The starting design is a 77-residue minibinder modelled against the sulfurtransferase complex subunit TusB from Alkalimarinus. Its two helices rest on a largely nonpolar patch, while one of its strands pairs with a strand near the target's C terminus. All structures and binding effects here are computed, and none has been measured.

Target sequence: MTTLHILNRSPKQPQPASQCARFYSNNDSVLLIEDAVYYATSATYQRLLNPFQLRKNQPTPTVYALVEDLEARGLASLIHSDIKPISYDQFVDLTVTHDKTSSWY

Starting binder sequence: NKKEKKIKLLIRKIIIYLFEYIMYKFSTSVEPPPGGAKTITITDPETKKKLKKELKSLIKIQGKILAIILELLKKKQ

In silico complex, binder last:
Amino acid sequence: MTTLHILNRSPKQPQPASQCARFYSNNDSVLLIEDAVYYATSATYQRLLNPFQLRKNQPTPTVYALVEDLEARGLASLIHSDIKPISYDQFVDLTVTHDKTSSWY
Amino acid sequence: NKKEKKIKLLIRKIIIYLFEYIMYKFSTSVEPPPGGAKTITITDPETKKKLKKELKSLIKIQGKILAIILELLKKKQ
């Protein structure tokens, strides 16, 4: 059973990402939407990874970012190479391939 | 173009809200896990198929609505 974890708060509000990391399991995915896409930039991506790296034997998360939100904020050219940009159409596919969707506010 | 950007952002917020609403409609459970997340569970393959169809339809409709609104704004200017 796999979970799609959705983050929508910017790096200025880091608690949702910290809580997400506590419950992230192997084969889960993280999707950045709205202001959370600021985590997707090369300059800021380490701040997303930090809570995952605090735990021994924690997997590096698989991270997606919604292209529409990246473009709306002018970030599309700044994304970290490990981030997988996705469209709304791919968001639908991602949702239905996981058994759970968890939204961290 | 500032008005155009504001409209795109509003439509995106509405789309995310409708995603959650449609997922909630098809869910077998909605429960907060420890840590405060809202978690929706859908495991049934036939339910996932119906969910996919409805979400794809929403995205198609969203694109059409945005295009119409932006064209109407251009004609008003």

On the binder's first helix, Ile15, Ile16, Phe19 and Met23 cover the target's Tyr88, Ile33, Phe91 and Thr95. Binder residues 38, 40 and 42 form backbone hydrogen bonds with the target's Ser103, Thr101 and Asp99. The second helix lays nonpolar side chains over the target's Val92 and Val96, and its lysines reach nearby aspartates. Every change below is in the binder, and each variant is built from and compared with the best design so far.

The first variant changes lysine 5 to leucine and lysine 48 to tyrosine. Lys5 only grazes the target's Ala72, while Lys48, on the second helix, forms a salt bridge with the target's Asp99. The pair is predicted to impair binding severely. No reliable bound arrangement emerges, so there are no new contacts to inspect. Tyrosine cannot keep the salt bridge, which may be the cause.

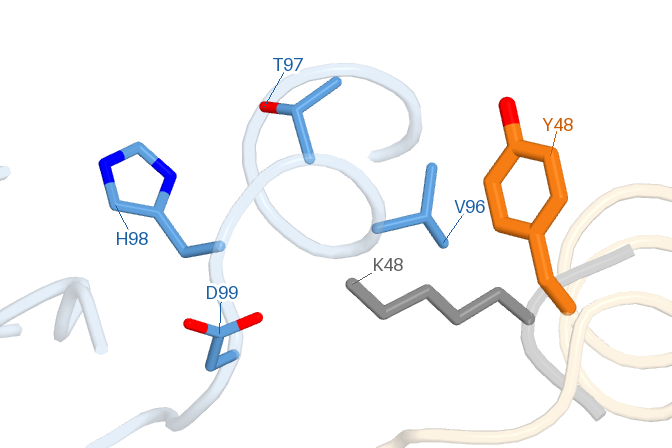
Lysine 48 to tyrosine near the target's Val96 to Asp99, with the old side chain gray, the new one orange and target residues blue. Only one of the repeated predictions is pictured each time, with dashes for its possible hydrogen bonds; the text follows the consensus of the predictions, so the two can differ.

Next come alanine 37 to arginine and lysine 48 to arginine. Ala37, on the pairing strand, touches the target's Trp104, and Lys48 bridges to Asp99. A note on this pair: predicted binding goes down. Arg48 keeps the bridge and Arg37 reaches the target's Phe23 as well as Trp104, though binder Thr43 leaves Asp99. These contacts do not clearly explain the decline.

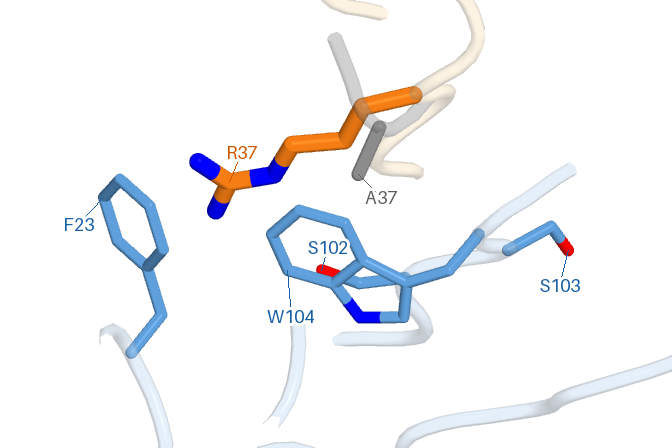
Alanine 37 to arginine beside the target's Phe23 and Ser102 to Trp104.

Another variant takes glycine 35 to arginine and lysine 48 to alanine. Gly35 sits in a loop, skimming the target's Gln19, Phe23 and Trp104, while Lys48 is Asp99's partner. Here the binder's modelled hold is much weaker, and it finds no dependable placement. Both variants that remove the charge at 48 fare badly, suggesting that the bridge matters, although losing a flexible loop glycine could also hurt.

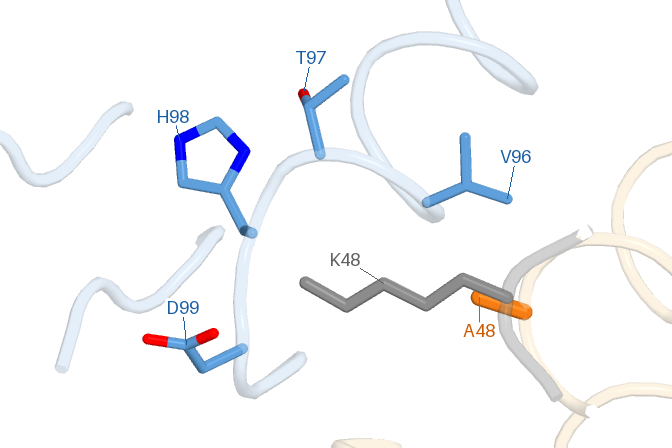
Lysine 48 to alanine near the target's Val96 to Asp99.

Isoleucine 15 to valine and isoleucine 59 to alanine shorten a side chain on each helix. Both isoleucines touch the target's Tyr88, and Ile59 also meets Val92. The changes are expected to make no difference to binding. Both smaller residues still reach Tyr88, so the lost contact with Val92 appears dispensable.

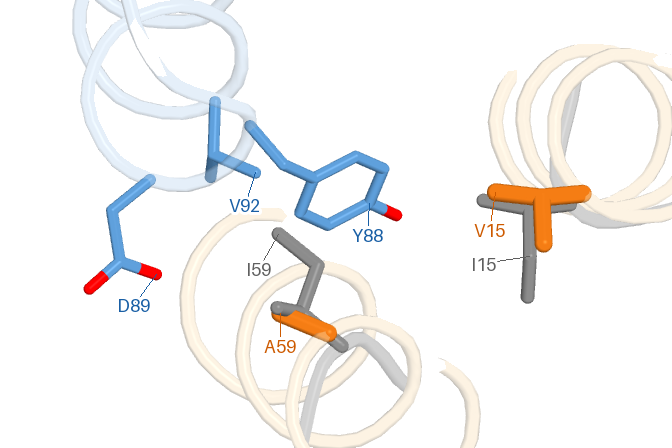
Isoleucine 59 to alanine and isoleucine 15 to valine around the target's Tyr88, Asp89 and Val92.

Lysine 8 to serine is paired with alanine 37 to serine. Lys8, on the first helix, has no lasting target contact, and Ala37 rests against Trp104. For this pair, predicted binding stays put. Ser8 remains free and Ser37 keeps the tryptophan contact, as one might expect from a residue close to alanine in size.

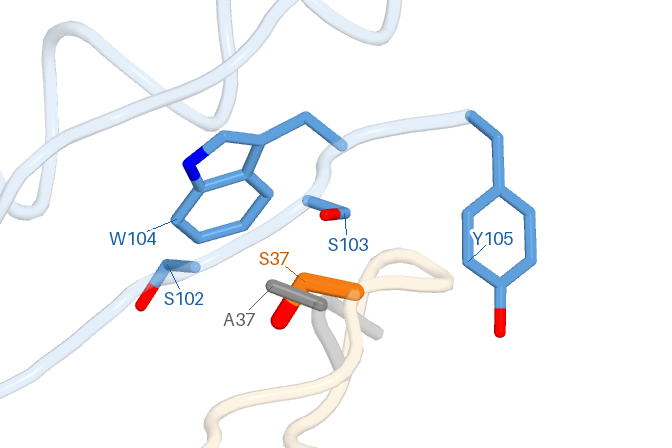
Alanine 37 to serine beside the target's Ser102 to Tyr105.

On the first helix, isoleucine 16 to aspartate comes with methionine 23 to phenylalanine. Ile16 leans on the target's Ile33, and Met23 on Thr95 and Thr101. In this variant, the computed hold on the target is weaker. Asp16 trades a nonpolar contact for a negative charge near the target's Glu34, which likely repels it. Phe23 in the binder also loses Thr101, so either change could contribute.

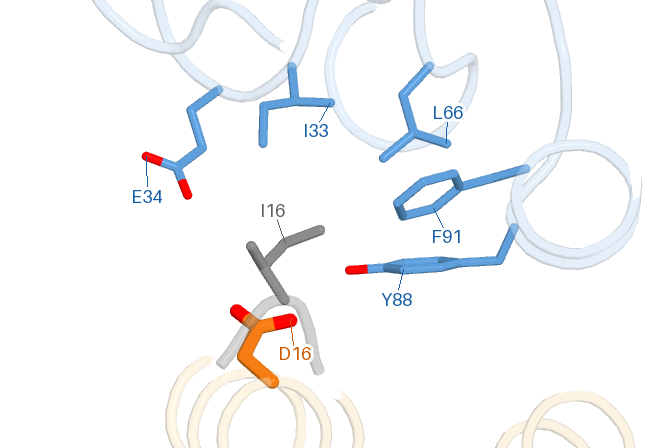
Isoleucine 16 to aspartate among the target's Ile33, Glu34, Leu66, Tyr88 and Phe91.

Now take isoleucine 15 to phenylalanine and isoleucine 16 to phenylalanine, at neighbours that touch the target's Tyr88 and Ile33 respectively. Together they are predicted to improve binding. Phe15 stays against Tyr88, while Phe16 spreads across Ile33, Glu34, Leu66 and Phe91. The rings plausibly fill space that the isoleucines leave open, burying more nonpolar surface. Both are carried forward in the new best design so far.

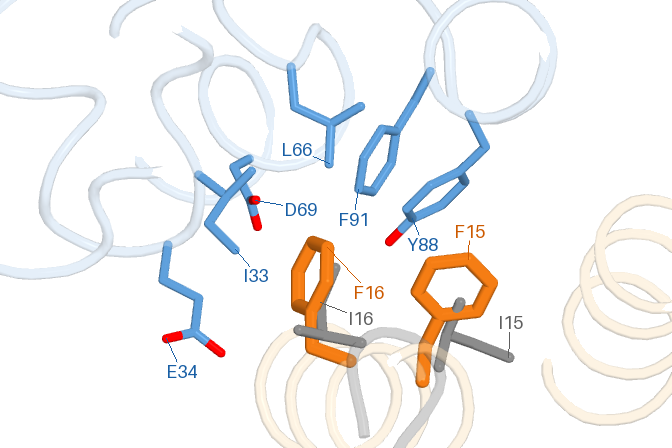
Isoleucines 15 and 16 to phenylalanine among the target's Ile33, Glu34, Leu66, Asp69, Tyr88 and Phe91.

The next changes are proline 33 to leucine and isoleucine 59 to valine. Pro33, on the binder's first strand, makes no consistent contact, whereas Ile59 touches Tyr88 and Val92. A note on these changes: expected binding goes up. Leu33 settles against the target's Phe23 and Trp104, and Val59 retains only Tyr88. The newly covered aromatic patch is a plausible reason, though neither change is tested alone. Both are kept.

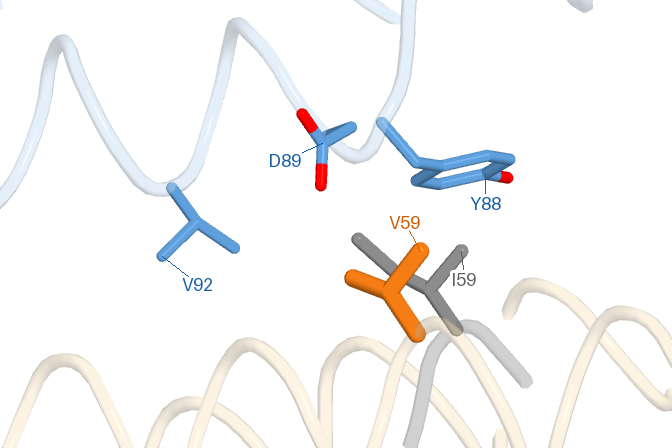
Isoleucine 59 to valine beside the target's Tyr88, Asp89 and Val92.

Alanine 37 to serine returns, now with lysine 76 to alanine. Ala37 still touches Trp104, and Lys76, at the end of the second helix, has no regular partner. The binder's predicted hold is essentially unchanged. Ser37 adds hydrogen bonds to the backbone of the target's Ser103 and Tyr105, but these may merely replace bonds to water. Ala76 stays out of contact.

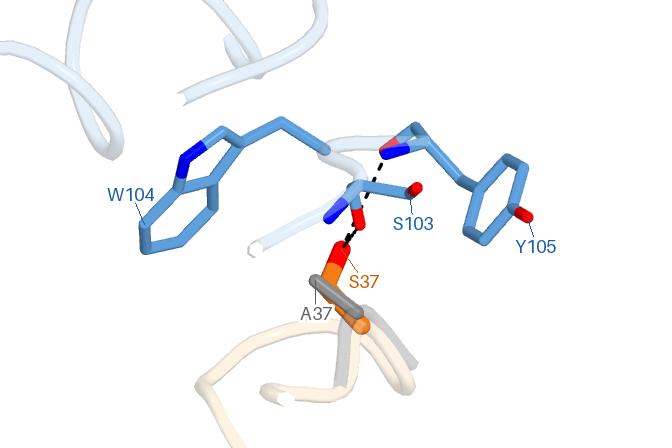
Alanine 37 to serine beside the target's Ser103, Trp104 and Tyr105.

Glutamate 20 to glutamine is tried with isoleucine 42 to methionine. Glu20, on the first helix, brushes the target's Ser103 and Tyr105, while Ile42, in a loop, bonds to Asp99 backbone to backbone. This combination is expected to impair binding. Gln20 gains a hydrogen bond to Tyr105 and Met42 preserves the backbone bond. Binder Phe15 slips off the target's Phe91, but the cause remains unclear.

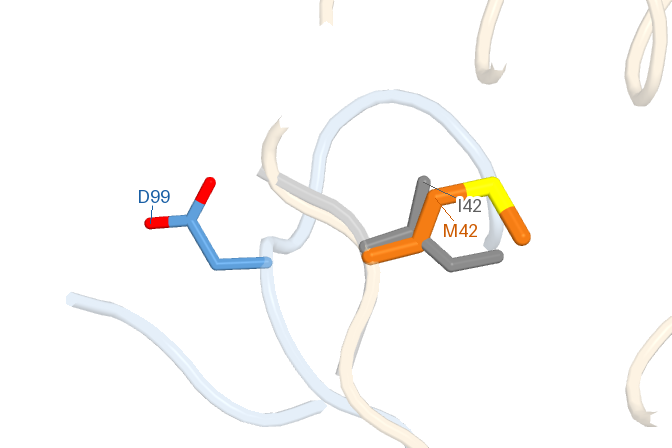
Isoleucine 42 to methionine beside the target's Asp99.

Consider isoleucine 40 to threonine with leucine 51 to methionine. Ile40 pairs through its backbone with the target's Thr101, and Leu51, on the second helix, lies against Val96. With these two, computed binding holds steady. Thr40 keeps the pairing, presumably because it needs only backbone atoms and threonine suits a strand. Met51 makes just glancing contact with Thr95 and Val96, at no evident cost.

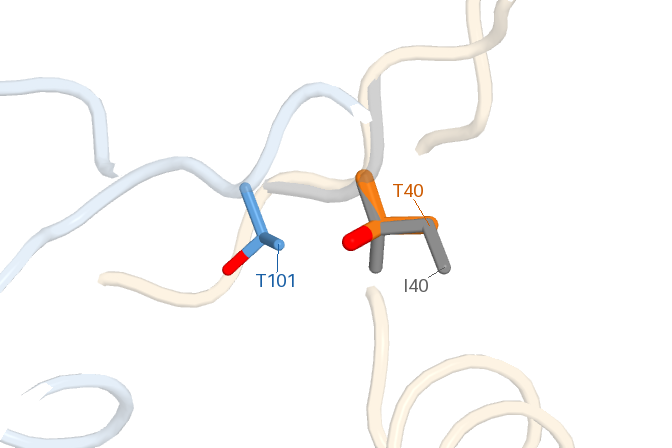
Isoleucine 40 to threonine beside the target's Thr101.

Proline 34 to tyrosine accompanies lysine 56 to histidine. Pro34 touches the target's Phe23. Lys56, on the second helix, lies along Asp89 and Val92, bonds to the Asp89 backbone, and forms salt bridges with Asp89 and Asp93. In this variant, the modelled hold is weaker. His56 replaces the bridges with hydrogen bonds, while Tyr34 keeps Phe23 and binder Leu33 loses it. Crowding by the tyrosine is one possibility, but the changes cannot be separated.

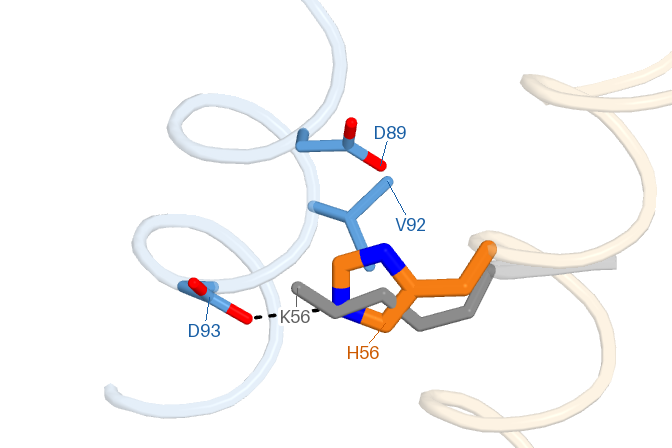
Lysine 56 to histidine beside the target's Asp89, Val92 and Asp93.

Arginine 12 to leucine and leucine 51 to threonine alter one residue on each helix. Arg12 bonds to the target's Glu68 backbone and touches Tyr88, while Leu51 covers Val96. The pair is predicted to impair binding greatly. The binder has no convincing docked position. Leucine removes a positive charge from an acidic neighbourhood and threonine offers Val96 less nonpolar surface, so either might be responsible.

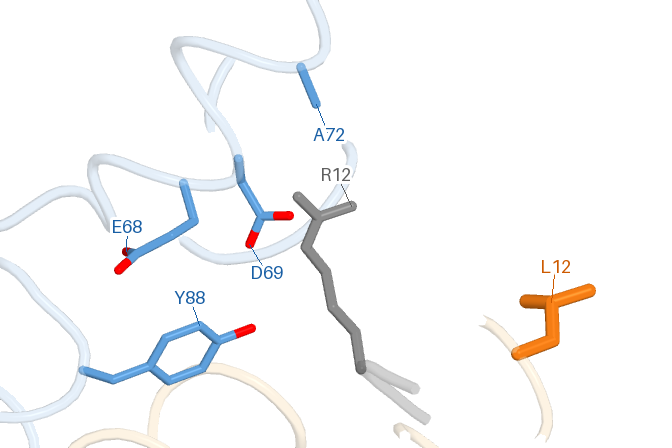
Arginine 12 to leucine, with the variant laid onto the earlier design's pose, near the target's Glu68, Asp69, Ala72 and Tyr88.

Next are leucine 33 to arginine and lysine 52 to tyrosine. Leu33 contacts the target's Phe23 and Trp104, and Lys52, on the second helix, bridges to Asp93 and touches Val96. A note on this pairing: predicted binding stays about level. Arg33 meets the same aromatics, suggesting that reach matters more there than being wholly nonpolar. Tyr52 covers Val92 and Val96, perhaps offsetting the lost bridge.

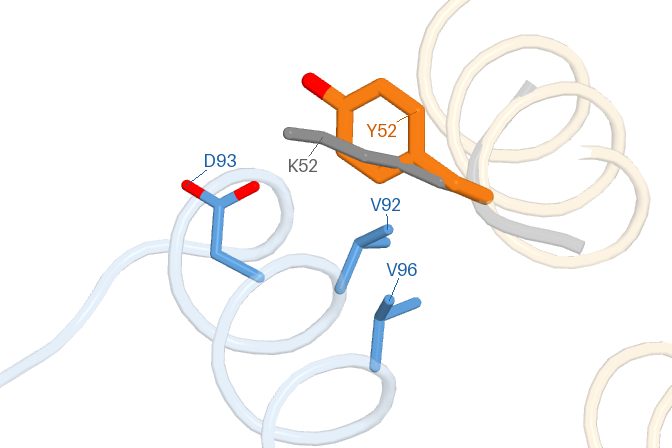
Lysine 52 to tyrosine beside the target's Val92, Asp93 and Val96.

Phenylalanine 15 to leucine comes with leucine 55 to isoleucine. Phe15 now spans the target's Tyr88 and Phe91, and Leu55, on the second helix, sits on Val92. This variant's expected hold is far weaker. Leu15 no longer reaches Phe91, and although Ile55 keeps Val92, binder Lys56 loses its bond to the Asp89 backbone and Gln62 leaves Tyr88. Since smaller residues at 15 are tolerated earlier, isoleucine's branching may share the blame by shifting the second helix.

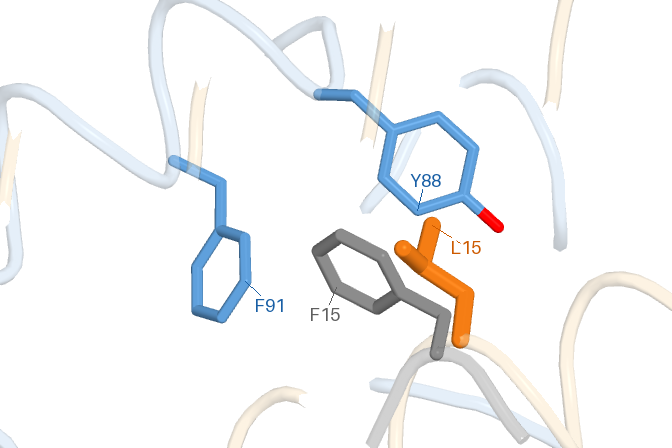
Phenylalanine 15 to leucine beside the target's Tyr88 and Phe91.

Phenylalanine 16 to tyrosine is combined with threonine 28 to glutamate. Phe16 nestles among the target's Ile33, Leu66, Tyr88 and Phe91, while Thr28, on the first strand, has no persistent contact. The combination is predicted to improve binding. Tyr16 keeps most of that packing, exchanges Tyr88 for Glu34 and hydrogen bonds to the target's Asp69. Binder Lys13 also gains a salt bridge to Glu34. Glu28 still has no partner, so the hydroxyl is the likelier, though unproven, source of the gain. Both changes join the best design so far.

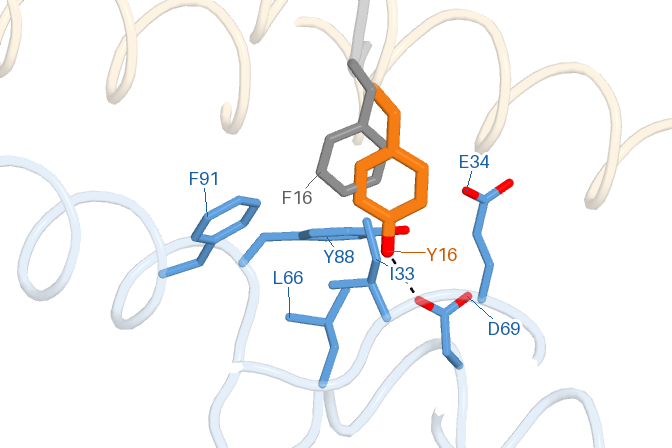
Phenylalanine 16 to tyrosine among the target's Ile33, Glu34, Leu66, Asp69, Tyr88 and Phe91.

Another variant pairs phenylalanine 19 to tyrosine with isoleucine 42 to valine. Phe19 rests on the target's Phe91 and Thr95, and Ile42 makes its backbone bond to Asp99. For these changes, computed binding stays put. Tyr19 adds contact with the target's Ile6 and a hydrogen bond to Thr95, and Val42 retains the backbone bond. The new bond may only repay the cost of taking a hydroxyl out of water.

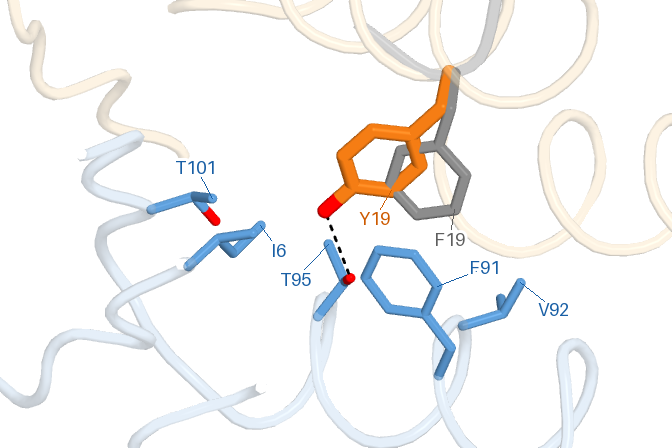
Phenylalanine 19 to tyrosine among the target's Ile6, Phe91, Val92, Thr95 and Thr101.

Phenylalanine 19 to tyrosine is also tried with lysine 56 to leucine. Phe19 again starts against Phe91 and Thr95, and Lys56 touches Val92 and bridges to Asp89 and Asp93. The binder's predicted hold is about the same. Tyr19 repeats its new contacts, while Leu56 keeps only Val92. The Lys56 salt bridges therefore seem expendable, which makes their loss a doubtful explanation for the histidine variant's decline.

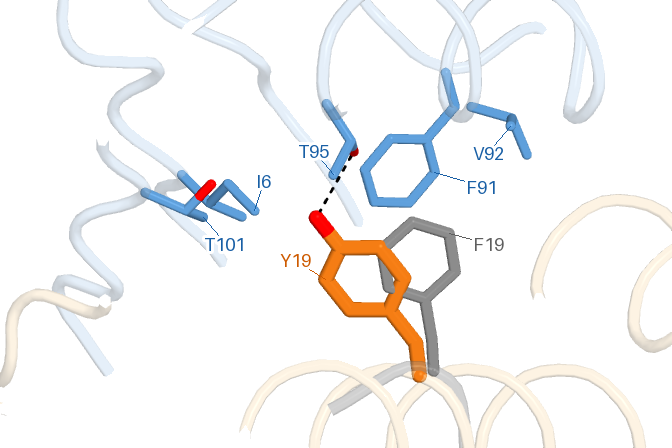
Phenylalanine 19 to tyrosine, in the variant with leucine 56, among the target's Ile6, Phe91, Val92, Thr95 and Thr101.

The best design overall carries Phe15, Tyr16, Glu28, Leu33 and Val59. It is predicted to bind far better than the start, with a confidently modelled interface.

Final binder sequence: NKKEKKIKLLIRKIFYYLFEYIMYKFSESVEPLPGGAKTITITDPETKKKLKKELKSLVKIQGKILAIILELLKKKQ

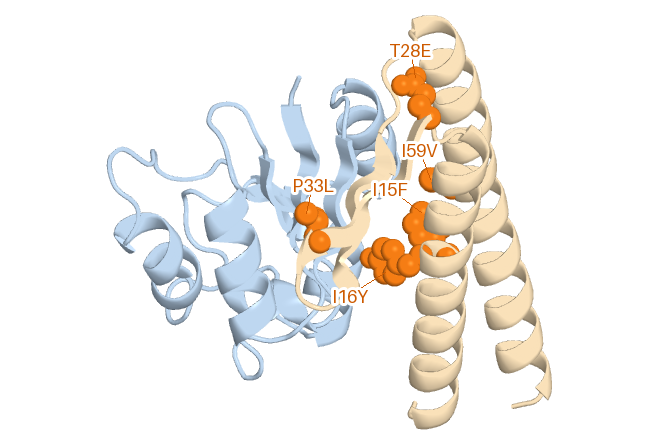
The whole final complex, with the target pale blue, the binder pale orange and side chains that differ from the start as orange spheres.

For this target, the predictions favor aromatic rings on the binder's first helix: phenylalanine at 15 over the target's Tyr88 and Phe91, tyrosine at 16 between Ile33, Leu66 and Asp69, and either residue at 19. They favor a side chain at 33 long enough to reach the target's Phe23 and Trp104, a small one at 37, and intact backbone pairing through 38, 40 and 42. Positive charges look worth keeping at binder positions 12, 13 and 48, opposite Asp69, Glu34 and Asp99. On the second helix, leucines at 51 and 55 suit Val96 and Val92, while 52, 56 and 59 have some latitude.

With the caution that every change comes in a pair, the predictions argue against a negative charge at 16, an uncharged residue at 12 or 48, threonine at 51, and leucine at 15 together with isoleucine at 55. An added hydrogen bond often brings no computed gain, so the better prospect appears to be covering the target's nonpolar patches while keeping partners for the acidic residues around them.